The target is a DUF4397 domain-containing protein from the Terrabacteria group.

Target sequence: MIRKKKPNTMNMEQPEAVQTNRAYVRFVHLSPNAPSVDITLPNGPALFSDVTFEETTEYIEVRPATYTLQVRPARNTNQVVLSVPNVTLEPGKVYTVYAVGLLNEDPALSALYLEDGV

Starting antibody Fv, with each chain numbered sequentially: VH: EVQLVESGGGLVQPGGSLRLSCAASGFTFSVPVDHWVRQAPGQGLEWVAYIFPGAVHTSYADSVKGRFTISADTSKNTAYLQMNSLRAEDTAVYYCARISFRLPSEGPGKPFIYWGQGTLVTVSS VL: DIQMTQSPSSLSASVGDRVTITCRASQSIGNELAWYQQKPGKAPKLLIYSASSLQSGVPSRFSGSRSGTDFTLTISSLQPEDFATYYCQQTYLGVGPWTFGQGTKVEIK

A model of the two together, with the target as the first chain:
């Protein structure tokens, strides 16, 4: 059964975030042989940390943009096990990203994503 | 054009076994998750199991764990439900349902849920 | 597990009536809720997905809404073909497990 990961305890809005259209994204770890992972921007902060198999995160608010997302073993700053380019998150929309498949086996580790809402 | 067709239902004695099939056709650009949902006579809908072959992932309702096994043959675009140790309370119409996910290269999309017509399983002495 | 409490279990209405059916989730599920119509001997037909999005080919008299964990299906002006049983479904990431409400039978008054 896929379970919710306990969210990070701090979430602060910036003044300009109140006036800006936002996009929302969560992550689901469905790769049975992959370790706990962090989902990061290239050279950037983790969007989601320490997500284990069969966990879904809470949604986070992000600026609408096109992102490259990187999946890394948790707390590993130098290893990327999956790179997902061209993830476009539009204003006012809600998305889910899934990591699926098998690390170093078939079917290969990959990502799926969908728009959740209106 | 898209179609899900269940087969394999019938009459079986308690303790017996049946294997249901859900054959899919007409799907394009599809990463499937296949579900079985059942409906006992005069009752509501009850989720039974899913298989997500792309994630190598299955899940079962508590009422069927250890007795039912879901599997798939991706080369035949078909999902199966092996039902063992059948009980009278397993009597139902069994529907298959499919969610088709899109690949990242196809861009984001809303999921579509498709249903088959159902196949009747009767467990009776 | 998430429980879906659907009400009422049945209702009687006349053609032209406004009908509302509610589902309450036992915990927060965001917009991960679908509404189905089912007629005797037929598979469920998807009406609403993502709480409020109308499925293609479904008449605009059907609408869905959410307030917290309370979800409502509304038929703005009931038609003869709308006499059926309706189910809500918590879709849980689209993947599952799925949870259905107990159903609401809409009958002719």
């Amino acid at each position: 059964m896929i379970r919710k990961k306990k969210p990070n305890t701090m979430n602060m809005e910036q003044p300009e975030a109140v006036q800006t259209n936002r996009a929302y994204v969560r992550f689901v770890h469905l790769s049975p042989n992959a370790p706990s992972v962090d989902i990061t921007l290239p050279n950037g902060p983790a969007l989601f940390s320490d997500v284990t198999f069969e966990e879904t995160t809470e949604y986070i608010e992000v600026r609408p943009a096109t992102y490259t997302l990187q999946v890394r073993p948790a707390r590993n700053t130098n290893q990327v096990v999956l790179s997902v380019p061209n993830v476009t998150l539009e204003p006012g929309k809600v998305y889910t990203v899934y990591a699926v498949g098998l690390l170093n086996e078939d079917p290969a580790l990959s990502a799926l994503y969908l728009e959740d809402g209106v | 054009e898209v179609q899900l067709v269940e087969s394999g239902g019938g009459l079986v004695q308690p303790g017996g076994s049946l294997r249901l099939s859900c054959a899919a056709s007409g799907f394009t650009f599809s990463v499937p998750v296949d579900h079985w949902v059942r409906q006992a006579p005069g009752q509501g809908l009850e989720w039974v199991a899913y298989i997500f072959p792309g994630a190598v992932h299955t899940s079962y309702a508590d009422s069927v764990k250890g007795r039912f096994t879901i599997s798939a043959d991706t080369s035949k675009n078909t999902a199966y439900l092996q039902m063992n140790s059948l009980r009278a309370e397993d009597t139902a119409v069994y529907y298959c349902a499919r969610i088709s996910f899109r690949l990242p290269s196809e861009g984001p999309g809303k999921p579509f849920i498709y249903w088959g017509q159902g196949t009747l399983v009767t467990v009776s002495s | 597990d998430i429980q879906m409490t659907q009400s009422p279990s049945s209702l009687s209405a006349s053609v032209g009536d406004r009908v509302t059916i509610t589902c309450r989730a036992s915990q927060s599920i965001g917009n991960e809720l679908a509404w189905y119509q089912q007629k005797p001997g037929k598979a469920p037909k998807l009406l609403i997905y993502s709480a409020s999005s109308l499925q293609s080919g479904v008449p605009s008299r059907f609408s869905g809404s959410r307030s917290g964990t309370d979800f409502t299906l509304t038929i703005s002006s009931l038609q003869p073909e709308d006499f059926a049983t309706y189910y809500c479904q918590q879709t849980y990431l689209g993947v599952g497990p799925w949870t259905f409400g107990q159903g609401t039978k809409v009958e002719i008054k």

Every structure and binding effect described here is a computational prediction, not a measurement.

## Round 1: Heavy 52

Heavy p.Phe52Tyr adds a hydroxyl to a CDR-H2 ring that rests on target Leu30, Val100 and Leu112. It ranks lower than the starting design, which remains the template, meaning the best design so far. The variant has no reliable pose, but a polar group may be costly on this greasy patch.

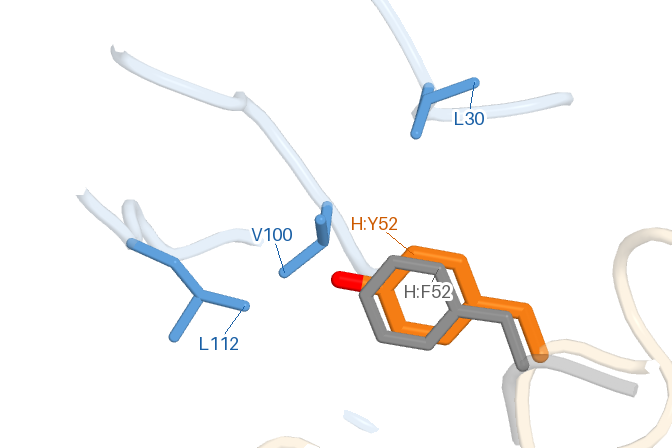
Heavy p.Phe52Tyr overlaid on the template pose, with the old side chain gray, the new one orange, and target Leu30, Val100 and Leu112 blue. In every panel, a dashed line is a polar contact in that particular model; the text counts only contacts that most of the models share.

## Round 2: Heavy 110

In CDR-H3, heavy p.Lys110Arg replaces a lysine that forms a salt bridge with target Glu115. The mutation is predicted to impair binding, and its contacts are uncertain. Since the charge is preserved, arginine's broader tip may be the difficulty.

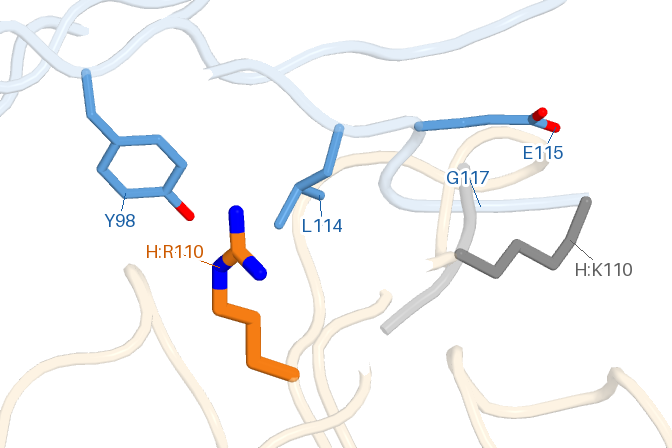
Heavy p.Lys110Arg overlaid on the template pose near target Leu114 and Glu115.

## Round 3: Heavy 104

Heavy p.Pro104Arg changes a CDR-H3 proline lying against target Ala111 and Leu112. This variant ranks lower and cannot be placed confidently. A flexible, charged residue probably sacrifices both loop stiffness and compact nonpolar contact.

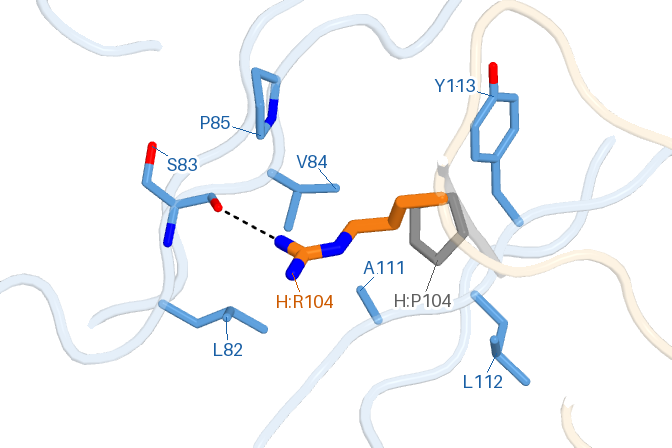
Heavy p.Pro104Arg near target Ala111, Leu112 and Tyr113.

## Round 4: Light 95

Light p.Val95Ile lengthens a CDR-L3 side chain that touches target Tyr98. It is predicted to improve binding and becomes the template. Ile95 now meets target Ile2, while heavy Pro104 loses its contact with target Ala111. The extra carbon plausibly extends hydrophobic packing toward the target's N-terminus.

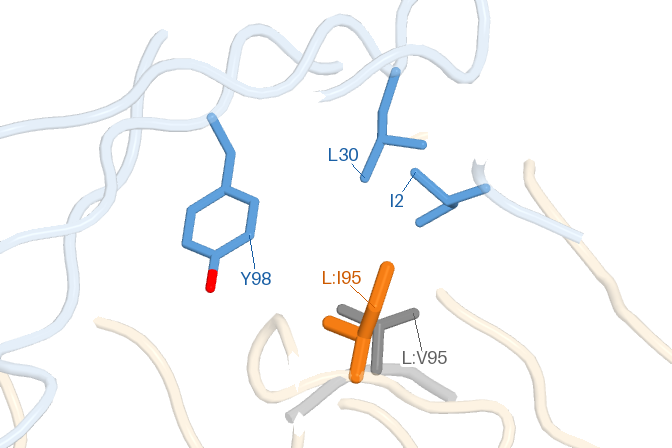
Light p.Val95Ile with target Ile2, Leu30 and Tyr98.

## Round 5: Heavy 52, 56 and 102

Heavy p.Phe52Trp/p.Val56Lys/p.Arg102Phe alters two loops. In CDR-H2, Phe52 sits on its hydrophobic patch and Val56 on target Leu102 and Pro107; in CDR-H3, Arg102 grazes target Leu112 and Tyr113.

The combination ranks far lower, with no dependable pose. Added bulk at 52 or charge at 56 could disrupt the nonpolar fit, but the effects cannot be separated.

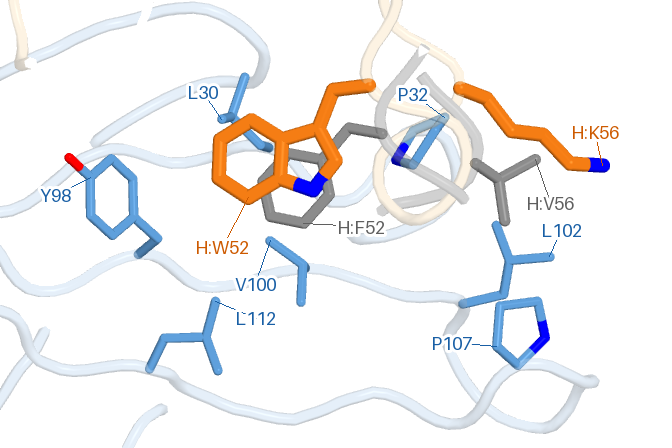
Heavy p.Phe52Trp/p.Val56Lys near target Leu30, Val100, Leu102 and Pro107.

## Round 6: Heavy 112

Heavy p.Phe112His puts a more polar ring at a CDR-H3 position with no consistent target contact. The ranking is essentially unchanged, so the template stays. His112 brushes target Val118, and heavy His57 loses its hydrogen bond to target Glu54. Position 112 seems peripheral in this template.

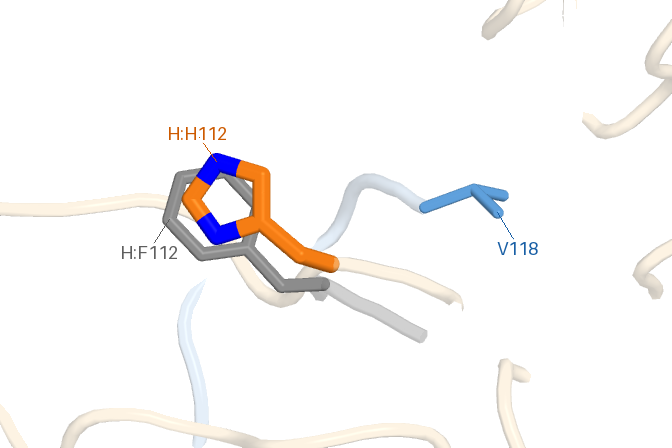
Heavy p.Phe112His beside target Val118.

## Round 7: Light 91

Light p.Thr91Val swaps a hydroxyl for a methyl in CDR-L3, where the threonine makes no lasting contact with the target. The variant ranks higher and is carried forward. Val91 settles against target Val118, suggesting that a similar shape with a fully nonpolar surface suits the target's hydrophobic last residue.

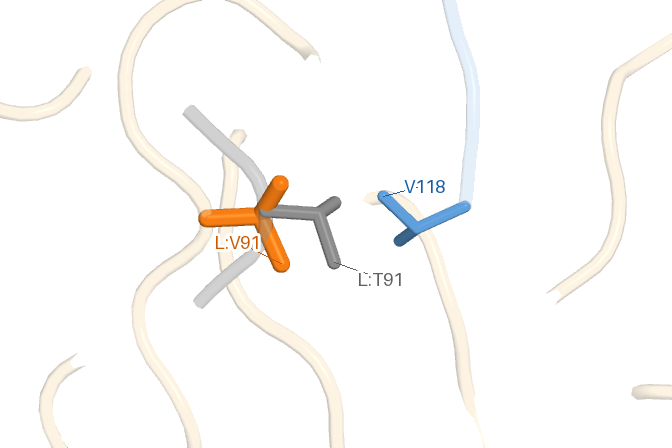
Light p.Thr91Val beside target Val118.

## Round 8: Light 32

Light p.Glu32Trp replaces a CDR-L1 glutamate that pairs with target Arg26 but also lies near the negatively charged target Asp116. Predicted binding is greatly impaired, and the pose is uncertain. Losing the salt bridge, adding a bulky ring, or both probably outweigh any relief from repulsion.

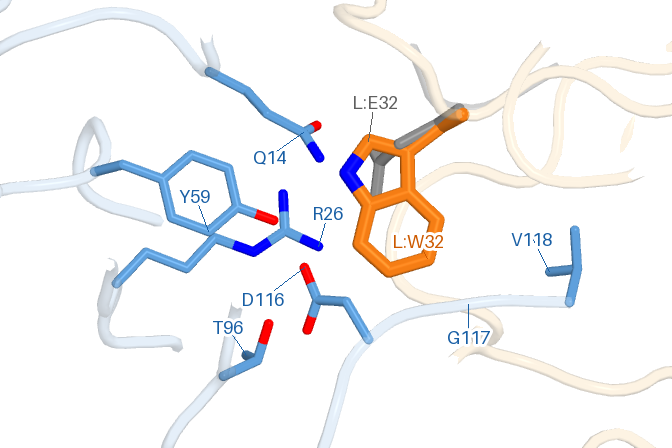
Light p.Glu32Trp overlaid on the template pose near target Arg26 and Asp116.

## Round 9: Heavy 31 and 112, light 30

Heavy p.Val31Ile/p.Phe112His comes with light p.Gly30Phe. Val31 in CDR-H1 skims target Leu112 and Leu114, Phe112 now brushes target Val118, and Gly30 in CDR-L1 has no regular partner.

Together they rank lower. Ile31 presses on target Leu112 and Phe30 reaches target Pro15, Val18 and Val94, while His112 makes no stable contact. Other heavy-chain contacts rearrange, with both gains and losses, and give no clear explanation for the drop.

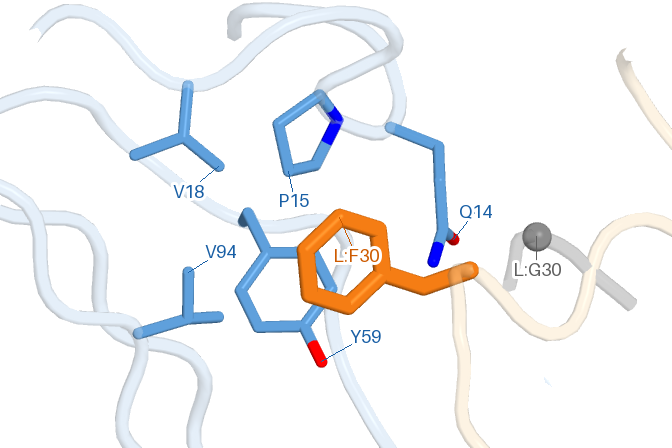
Light p.Gly30Phe with target Pro15, Val18 and Val94.

## Round 10: Heavy 110, light 32 and 93

Heavy p.Lys110Tyr joins light p.Glu32Asp/p.Leu93Ile. Lys110 now only grazes target Glu115 and Asp116, while Glu32 bridges to target Arg26. Leu93 in CDR-L3 nestles among target Ile2, Arg26, Val28 and Thr56, with a backbone hydrogen bond to target Tyr98.

The result ranks far lower and lacks a trustworthy pose. A shorter acid might miss Arg26, and isoleucine's earlier branch might fit poorly, though any of the three could be responsible.

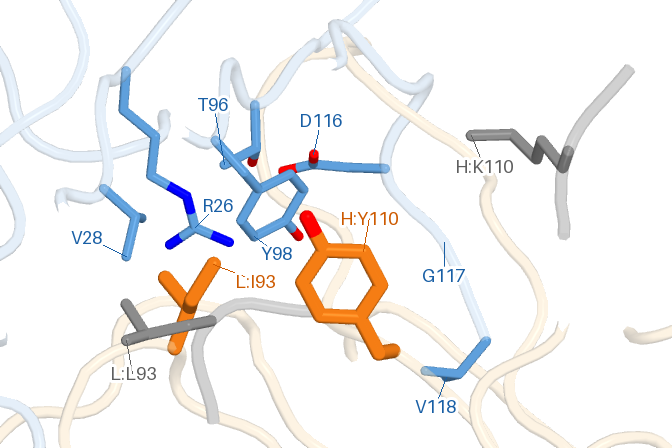
Light p.Leu93Ile and heavy p.Lys110Tyr overlaid on the template pose near target Arg26, Tyr98 and Asp116.

## Round 11: Heavy 50

Heavy p.Tyr50Phe removes the hydroxyl from a CDR-H2 residue in faint contact with target Ile2. This is predicted to impair binding. Phe50 loses that contact, heavy Phe52 trades target Tyr98 for Val100, and heavy His57 leaves target Leu30. The hydroxyl may help position its neighbors.

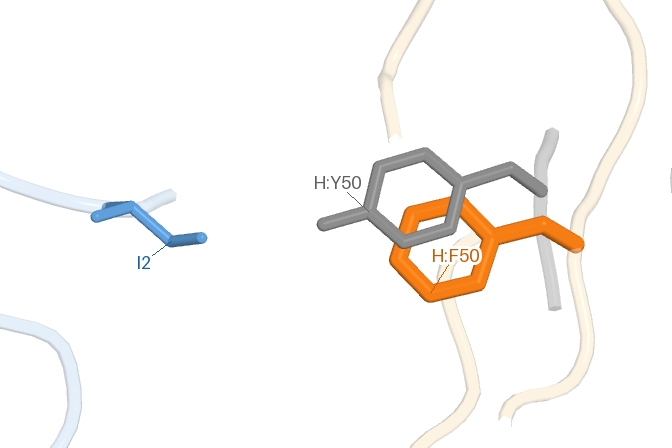
Heavy p.Tyr50Phe near target Ile2.

## Round 12: Light 92

Light p.Tyr92Asp replaces a CDR-L3 ring that lightly touches target Lys4 and Thr56. It ranks far below the template. The pose shifts: Asp92 meets target Met12, and heavy Pro111 leaves target Asp116 and Gly117. The ring may support the loop in a way that a small acid cannot.

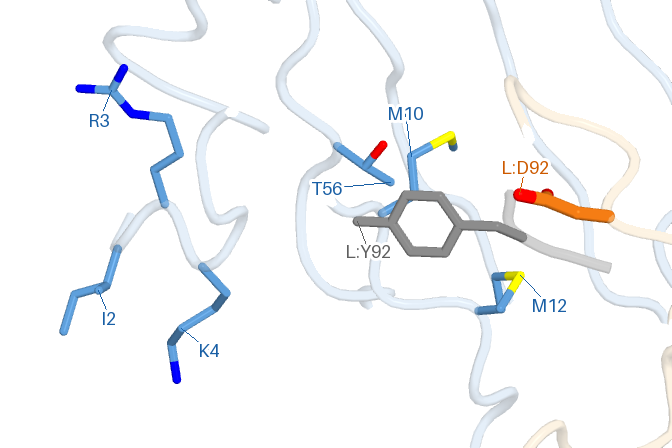
Light p.Tyr92Asp with target Lys4, Met12 and Thr56.

## Round 13: Heavy 52 and 56, light 94

Heavy p.Phe52Tyr/p.Val56Ile accompanies light p.Gly94Trp. Phe52 currently contacts target Leu30, Tyr98 and Leu112, Val56 rests on target Pro107, and Gly94 in CDR-L3 just reaches target Arg26.

The set is predicted to impair binding severely. In a shifted pose, Tyr52 meets target Leu30 and Val100, Ile56 meets target Pro32 and Leu102, and Trp94 meets target Leu114. Tyr52 already ranks lower alone, and the other enlargements may add strain.

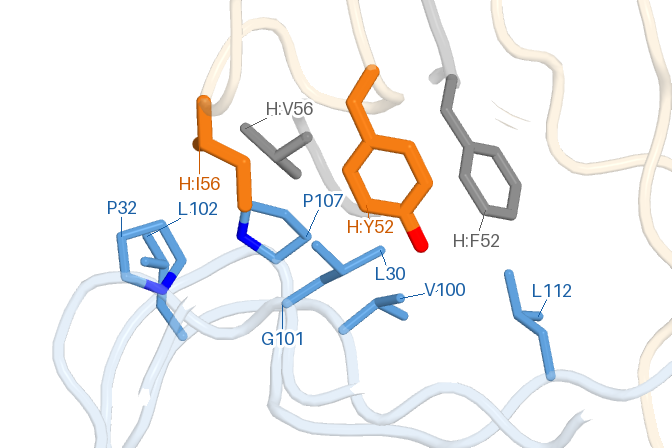
Heavy p.Phe52Tyr/p.Val56Ile with target Leu30, Pro32, Val100 and Leu102.

## Round 14: Heavy 31 and 54, light 30

Heavy p.Val31Ile/p.Gly54Ala is paired with light p.Gly30Phe. Val31 skims target Leu112 and Leu114, Gly54 in CDR-H2 grazes target Val100, and Gly30 has no consistent contact.

This combination ranks higher and becomes the template. Ile31 rests on target Leu112, Ala54 forms a backbone-to-backbone hydrogen bond with target Gly101, and Phe30 covers target Pro15 and Val94. Compared with round 9, the difference is adding Ala54 and keeping heavy Phe112. Alanine may steady its loop, but either choice could explain the reversal.

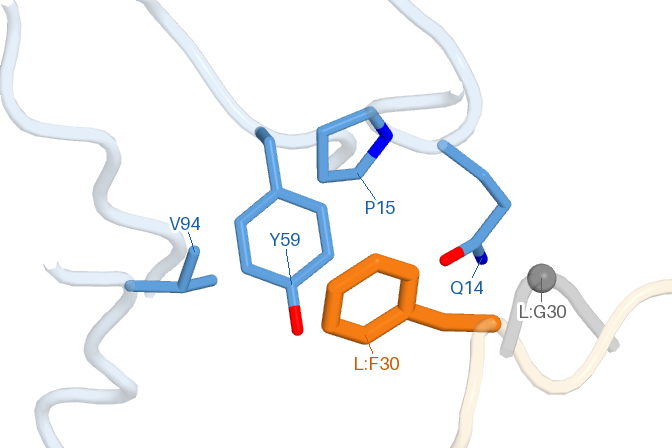
Light p.Gly30Phe with target Pro15, Tyr59 and Val94.

## Round 15: Heavy 55, 57 and 113

Heavy p.Ala55Ile/p.His57Ala/p.Ile113Met changes three contacting residues. In CDR-H2, Ala55 touches target Val100, while His57 lies on target Leu30 and Phe53 and hydrogen-bonds to Glu54. Ile113 in CDR-H3 meets target Val118.

The variant ranks far lower, and its placement is unresolved. Removing histidine's ring is a plausible cause, as is crowding at 55, but neither is tested alone.

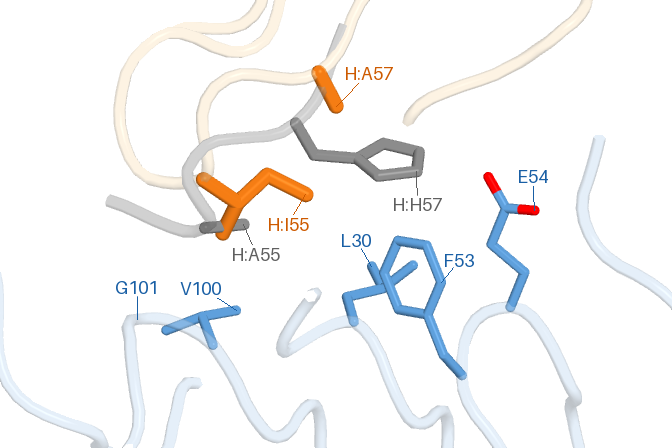
Heavy p.Ala55Ile/p.His57Ala near target Leu30, Phe53, Glu54 and Val100.

## Round 16: Light 30

Light p.Phe30Ala removes the ring lying on target Pro15 and Val94. Predicted binding falls sharply. Ala30 manages only a glancing contact with target Tyr59, suggesting that the large nonpolar side chain is an important part of this template's interface.

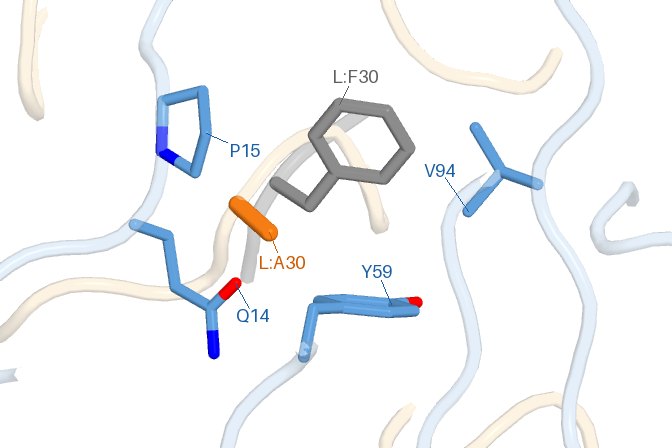
Light p.Phe30Ala with target Pro15, Tyr59 and Val94.

## The resulting design

The best design comes from round 14 and ranks far above the start, with a confidently predicted interface. It carries heavy p.Val31Ile/p.Gly54Ala and light p.Gly30Phe/p.Thr91Val/p.Val95Ile.

Final sequence: VH: EVQLVESGGGLVQPGGSLRLSCAASGFTFSIPVDHWVRQAPGQGLEWVAYIFPAAVHTSYADSVKGRFTISADTSKNTAYLQMNSLRAEDTAVYYCARISFRLPSEGPGKPFIYWGQGTLVTVSS VL: DIQMTQSPSSLSASVGDRVTITCRASQSIFNELAWYQQKPGKAPKLLIYSASSLQSGVPSRFSGSRSGTDFTLTISSLQPEDFATYYCQQVYLGIGPWTFGQGTKVEIK

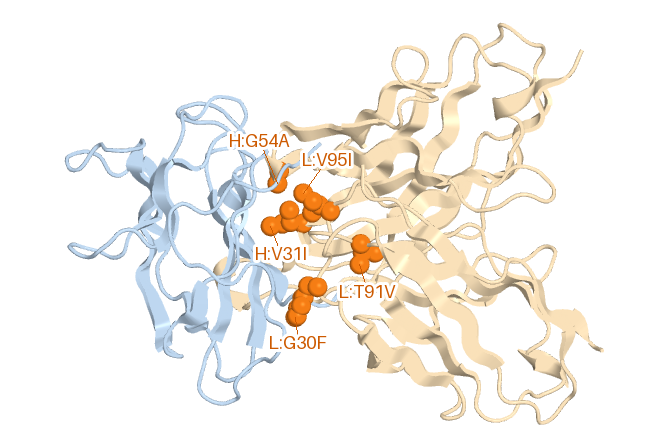
The final complex, with the target pale blue, the binder pale orange, and side chains that differ from the start as orange spheres.

The predictions favor a largely hydrophobic interface, extended at its edges. On the light chain, that means a large ring at 30 for target Pro15 and Val94, valine at 91 for target Val118, and isoleucine at 95 for target Ile2 and Tyr98, alongside the existing Leu93.

On the heavy chain, they favor keeping Phe52 on target Leu30, Val100 and Leu112, and Pro104 on target Leu112. Small nonpolar residues at heavy 54 to 56 and Ile31 also fit, although these are tested only in combinations. Heavy Phe101 and Pro108, never mutated, cover the target strand around Tyr113 and Leu114.

The modelled polar anchors are light Glu32 with target Arg26, heavy Lys110 with target Glu115, and heavy His57 with target Glu54. The predictions disfavor replacing these, putting polar or charged groups on the hydrophobic patches, or changing heavy Tyr50 and light Tyr92 simply because they make little contact.